Side-chain substitutions in a minibinder against a Mytilus WSC domain-containing protein

This site on the Mytilus WSC domain-containing protein mixes nonpolar side chains with serine and threonine hydroxyls and exposed backbone. A binder has to cover the greasy parts while giving partners to the polar groups it takes away from water. The structures and outcomes here are all computed, with no affinity measurement behind them.

Target: MNFETENGRRVVPNVKSTSIKTVSSVACTSSCTLNEDCCLSSYDKTYKECQLVTECNPEIEPWQNGIVMRKKGYVGCYTDCGLNGERILDDKVTTWIYDLSSEKCNNLCQGYRYHGLQNENECFCGNNMVTLTNPRAPERECNEACTGEKTQMCGGNCRISVYYVHV

Starting binder, 82 residues: DDDDDDDDDIIRIRRAIRIKKIAISILEQDDDDEDVQQKKINAASSMLRALKGIIKSKKISKKLRRILEGIFSEISSLIFVD

Target residues are always labelled as such, and all others belong to the binder. Helix 2 supplies much of the starting interface, lying across target F3, V26, T29, T33 and L34. The end of helix 1 and the following loop meet target S24 to A27, while the binder's C-terminal end pairs with the backbone of target K21 and V23. Each variant is made from, and compared with, the baseline, meaning the best design so far.

The predicted effect of D30Y with L48Q on binding is strongly unfavorable. In the baseline, loop residue D30 hydrogen-bonds to target S25 and the backbone of target S25 and V26, and L48 in helix 2 rests against target L34. The variant cannot be placed reliably on the target. Tyrosine removes a compact hydrogen-bond acceptor and glutamine makes a nonpolar contact polar, so either could be responsible.

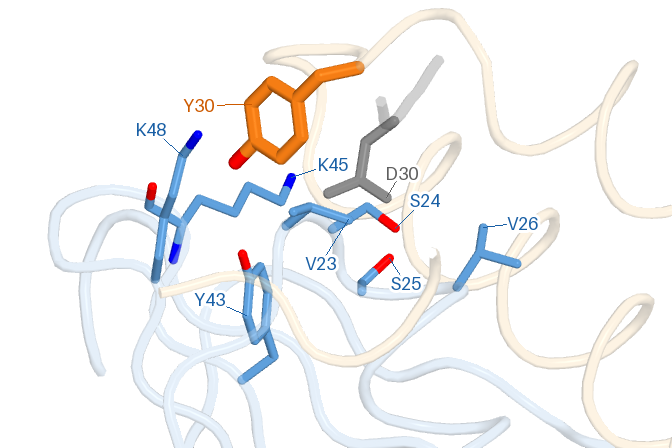
D30Y, overlaid on the earlier pose near target S24, S25 and V26, with the old side chain gray, the new one orange and target residues blue. Only one of the repeated predictions is pictured each time, with dashes for its possible hydrogen bonds; a bond that most other predictions lack is treated as absent in the text.

Applied to the baseline, E28Q with A50L is predicted to favor binding. Loop position 28 only grazes target V23 and S24 with either side chain. In helix 2, leucine at 50 settles against target T151, which alanine hardly reaches. The added packing may help, as may the removal of a negative charge from an acidic loop, but the two effects are not separated. Both substitutions enter the baseline.

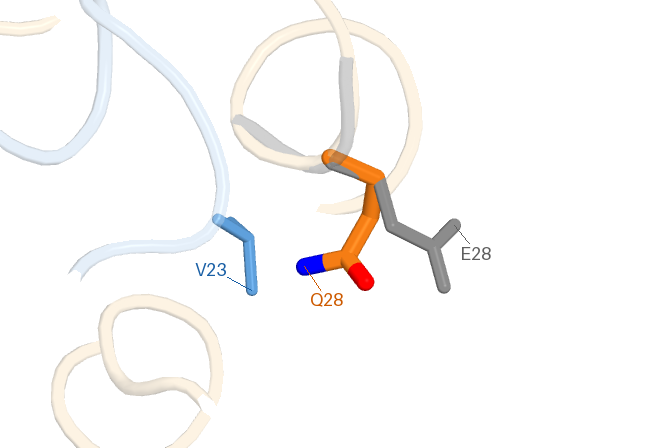
E28Q beside target V23.

When it comes to L27N with E34D, modelled binding gets much worse. L27, at the end of helix 1, covers target V26 and A27 and makes a backbone hydrogen bond to target S24. Asparagine keeps none of this, and D30 and K40 also lose contacts with target V26. Position 34 in helix 2 still bonds to target N7, so the lost leucine is the likelier cause. New contacts between Q38 and target T5 do not compensate.

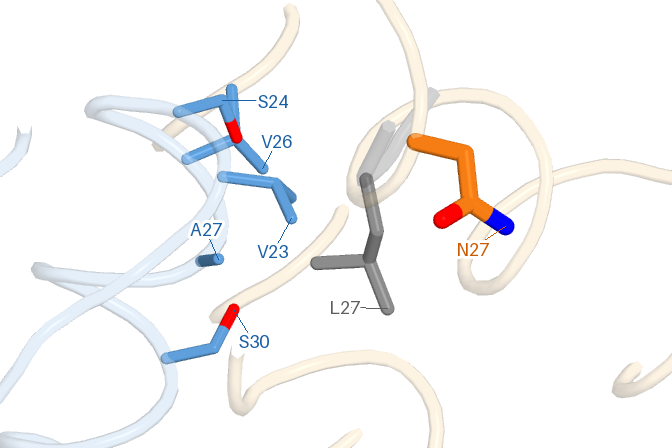
L27N with target S24, V26 and A27.

N42L with I79Y: a much worse binder by prediction. N42 in helix 2 normally hydrogen-bonds to the backbone of target F3, which a leucine side chain cannot do. I79 in helix 3 fits against target T22 and A27 while pairing backbones with target V23, and tyrosine may be too bulky there. No dependable bound arrangement emerges, so both explanations rest on the old contacts alone.

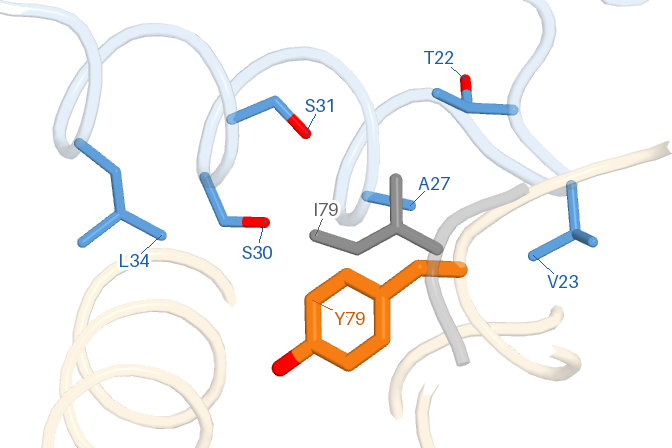
I79Y with target T22, V23 and A27.

In this model, I26M with K40A appears to leave the binder worse at binding the target. Position 26 in helix 1 stays at the fringe of target V26. K40 in helix 2 lies against that valine, probably using the hydrocarbon part of its side chain, and alanine is too short to do the same. D30 also loses its hydrogen bonds to target S25, suggesting a loop shift that a new salt bridge from D32 to target K45 does not offset.

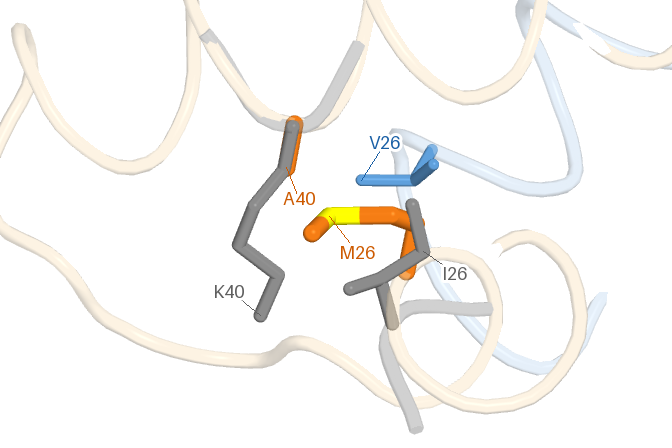
K40A and I26M around target V26.

The short version for F72Q with L78P: likely much worse binding. Both sit in helix 3. The F72 ring leans on target L34, whereas glutamine makes only glancing contact. Position 78 hardly meets target V23 in either form, but proline lacks a backbone NH and could distort the helix just ahead of I79. Lost nonpolar cover and a disturbed helix are both plausible causes.

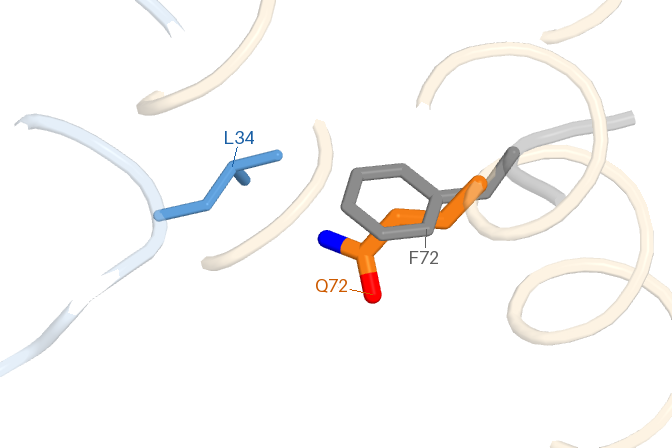
F72Q beside target L34.

For D30S with I41F, the computed effect on binding is strongly unfavorable. I41 in helix 2 sits among target F3, V26 and T29, where a rigid aromatic ring may not fit. Serine at 30 remains polar but lacks the charge and reach that aspartate brings to target S25 and V26. The variant has no trustworthy placement from which to read new contacts.

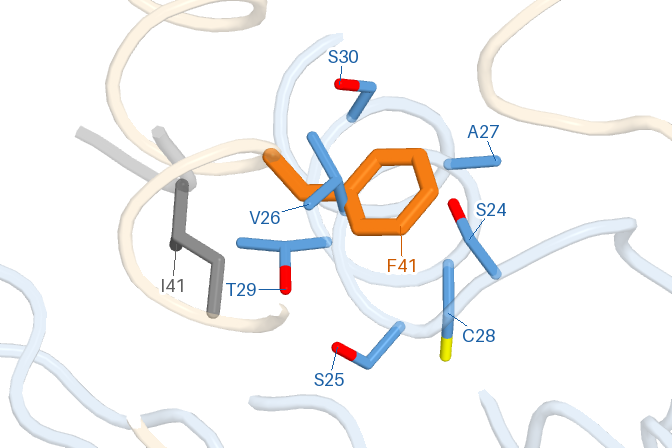
I41F, overlaid on the earlier pose near target S25, V26 and T29.

Applied to the baseline, I26N with E34D is expected to disfavor binding heavily. D34 keeps the hydrogen bond to target N7, and position 26 remains marginal to target V26. Elsewhere, K40 comes away from target V26 and S45 from target M1. These modest changes do not readily explain so large a loss. One possibility is that I26 supports the binder's own fold in a way asparagine cannot.

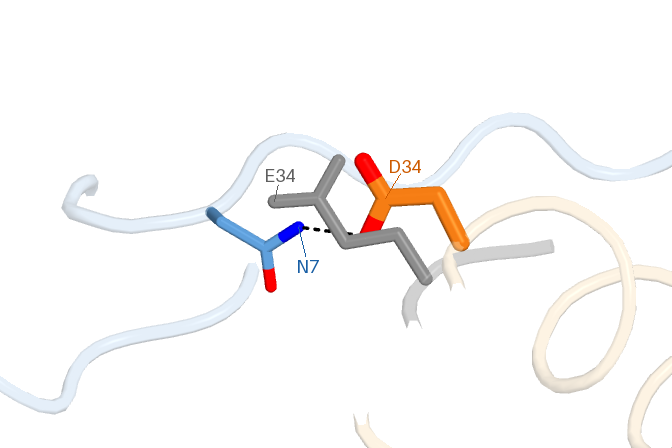
E34D beside target N7.

With E34N and K40F, predicted binding gets much worse. N34 hydrogen-bonds to target T5 as well as target N7, but phenylalanine at 40 scarcely reaches target V26, and D30 loses part of its hold on target S24 and S25. This resembles the K40A variant, down to the new salt bridge between D32 and target K45. Lysine may help seat this region, although neither replacement is tested alone.

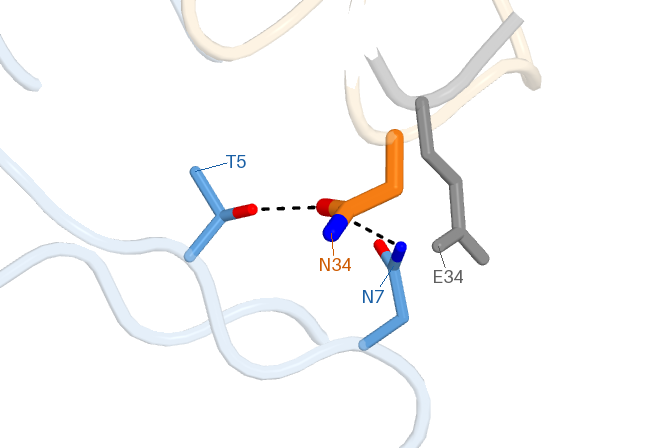
E34N with target T5 and N7.

Q38L with R49M: a better binder by prediction. Both are in helix 2. Q38 only skims target F3, E4 and T5 in the baseline, while leucine packs against target F3, a natural partner for a nonpolar side chain. Methionine at 49 keeps arginine's packing against target T33 and T151, giving up the hydrogen bonds to their backbone and the contacts with target M1 and M153. The gain may come from covering the aromatic ring, from no longer partly burying a charge, or both. The pair is carried into the baseline.

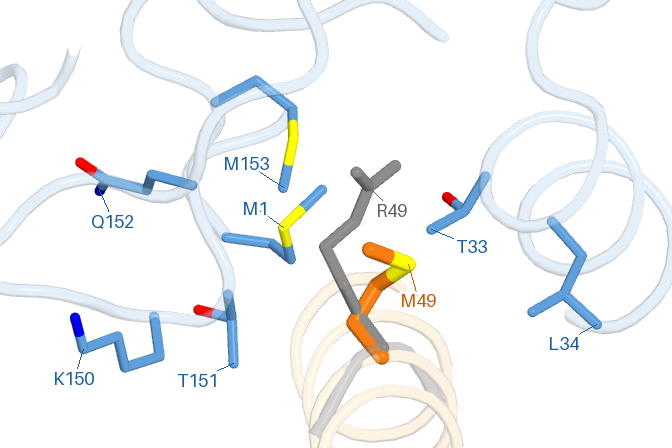
R49M with target M1, T33, T151 and M153.

In this model, S45L with F72L appears to leave the binder far worse at binding. S45 in helix 2 fits among target M1, F3 and T33 and hydrogen-bonds to the threonine. Leucine loses that bond and additionally reaches target T29. Meanwhile L38 leaves target F3, and neither L48 nor the new L72 holds target L34. Extra bulk at 45 may displace the helix just as the smaller side chain at 72 loses reach.

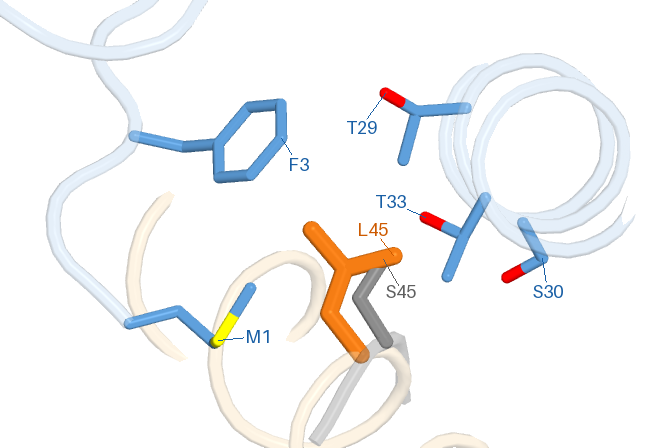
S45L with target M1, F3, T29 and T33.

The short version for I17E with S45A: likely no real change in binding. Position 17 in helix 1 has no persistent target contact either way. Alanine at 45 retains the packing against target M1, F3 and T33 without the hydrogen bond. Taken with the leucine variant, this suggests that small size matters more here than the hydroxyl. The baseline keeps I17 and S45.

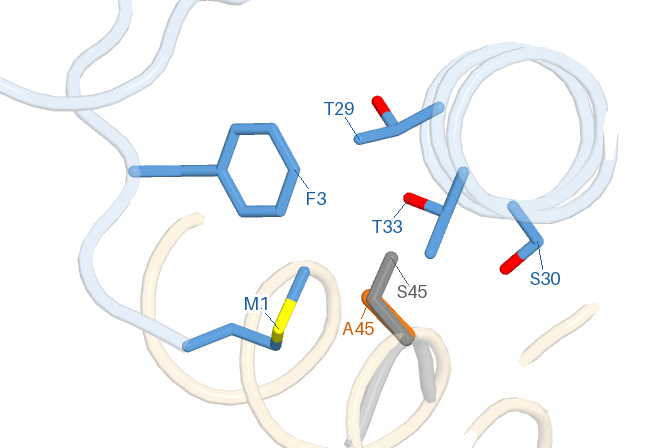
S45A with target M1, F3 and T33.

The predicted effect of D30L with I41V on binding is strongly unfavorable. Leucine cannot reproduce aspartate's side-chain hydrogen bonds at target S25 and V26, and valine offers one carbon less to target F3, V26 and T29. Like the earlier D30 variants, this one finds no reliable position on the target. That pattern points to the aspartate, though a second substitution accompanies it each time.

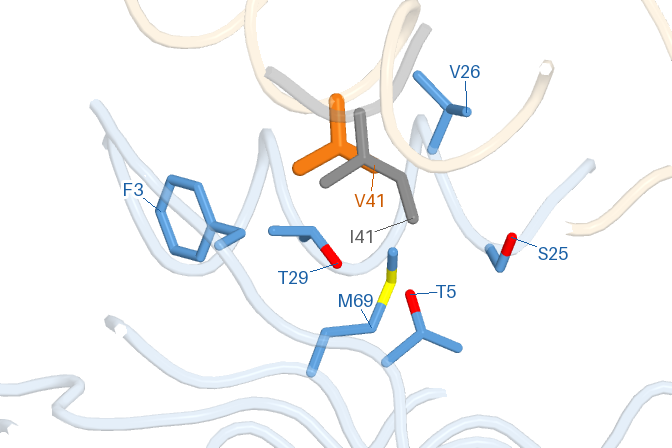
I41V with target F3, V26 and T29.

Applied to the baseline, N42S with A44I disfavors modelled binding. Serine at 42 bonds to the backbone of target M1, in place of asparagine's hydrogen bond and packing at target F3. Isoleucine at 44, also in helix 2, adds bulk yet remains as peripheral to target V26 and S30 as alanine. K40 slips off target V26 and S45 off target M1, so the helix may sit less well overall.

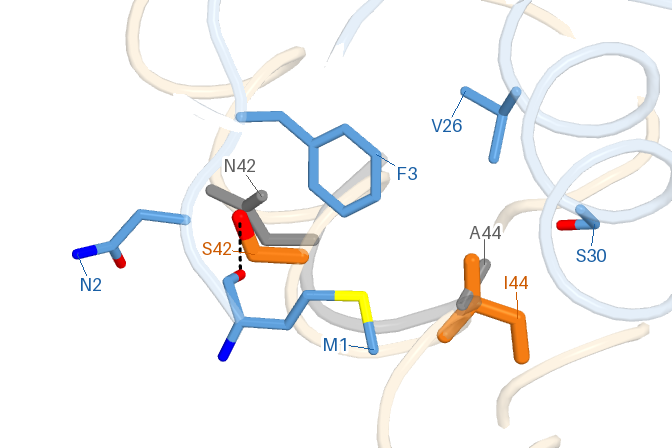
N42S and A44I with target M1, F3, V26 and S30.

When it comes to Q29H with E34D, predicted binding stays about where it was. Loop position 29 only brushes the target around S24, and D34 this time loses the hydrogen bond to target N7. That bond therefore seems dispensable, which casts suspicion on L27N and I26N in the earlier E34D variants. The baseline is unchanged.

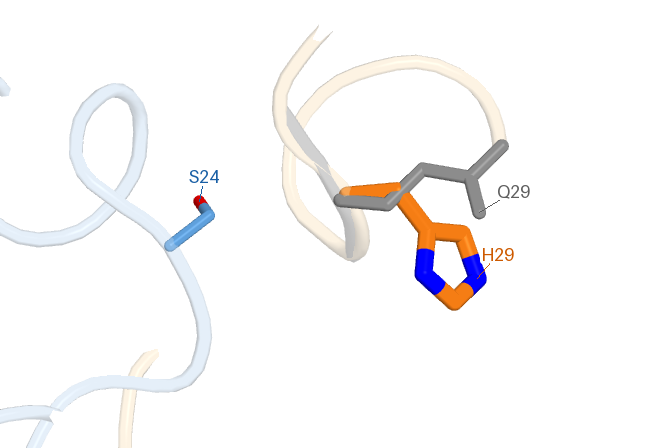
Q29H beside target S24.

L38H with V81D: a worse binder in the prediction. Histidine exchanges leucine's packing against target F3 for a hydrogen bond to its backbone. V81, in the C-terminal tail, pairs backbones with target K21 and contacts target T22, V23 and K48, whereas aspartate merely skirts target V23. L27 loses its contacts too. Despite the nearby target lysines, this spot appears to suit a nonpolar side chain, though L38H may share the blame.

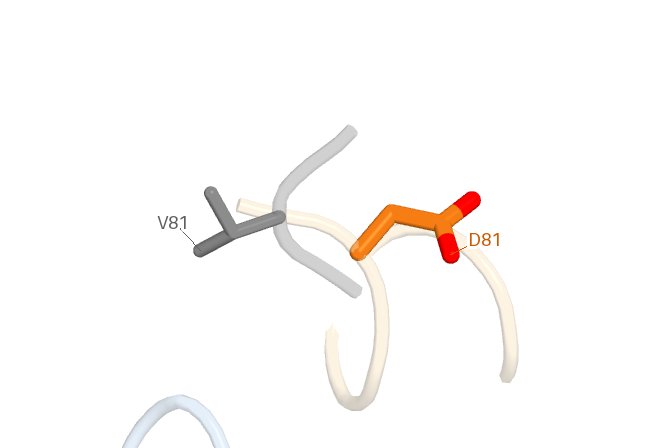
V81D, with the old binder overlaid on the new pose and no target residue near enough to draw.

In this model, L27T with Q37L appears to leave the binder worse at binding the target. Threonine preserves leucine's contacts with target S24, V26 and A27, while leucine at 37 in helix 2 forfeits the hydrogen bond to target S25. L38 also moves from target F3 to target E4 and T5, and I79 and V81 lose some packing. The missing polar contact is a plausible cause, but the smaller side chain at 27 could contribute.

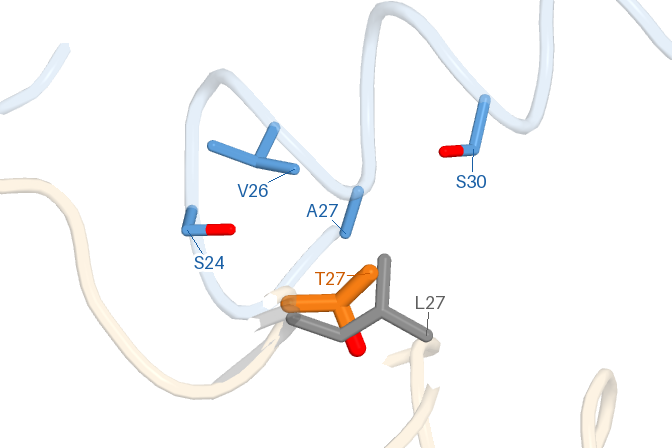
L27T with target S24, V26 and A27.

The best design overall carries E28Q, Q38L, R49M and A50L. It is predicted to bind far better than the starting binder, and its interface is modelled with confidence.

Final binder: DDDDDDDDDIIRIRRAIRIKKIAISILQQDDDDEDVQLKKINAASSMLMLLKGIIKSKKISKKLRRILEGIFSEISSLIFVD

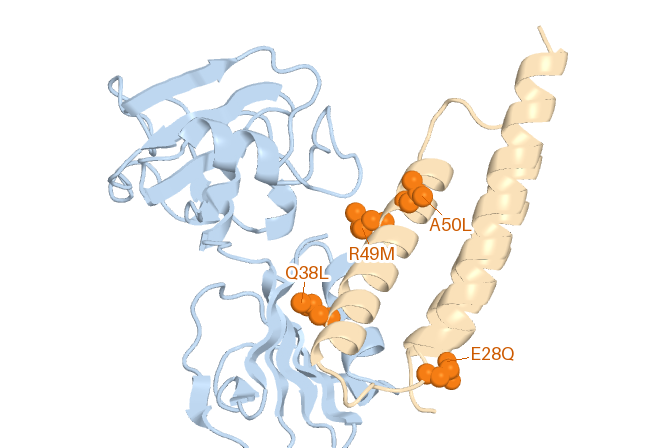
The final complex, with the target pale blue, the binder pale orange and side chains that differ from the start as orange spheres.

The predictions favor a binder that covers the target's nonpolar groups with closely sized side chains: L27 and I41 around target V26, with K40 alongside, L38 on target F3, L48 and F72 on target L34, and uncharged M49 against target T33 and T151. I79 and V81 add branched nonpolar packing and backbone pairing along target K21 to V23. Q28 and L50 are favored as a pair, although neither is a steady contact in the final complex.

The favored polar side chains are D30 at target S25 and V26, Q37 at target S25 and N42 at the backbone of target F3. Position 45 appears to need something small, either serine or alanine. Because the substitutions come in pairs, these individual preferences remain inferences. On that basis, the changes to avoid are replacing D30 or K40, resizing I41, enlarging position 45 or 79, making nonpolar contacts polar, and putting proline into helix 3.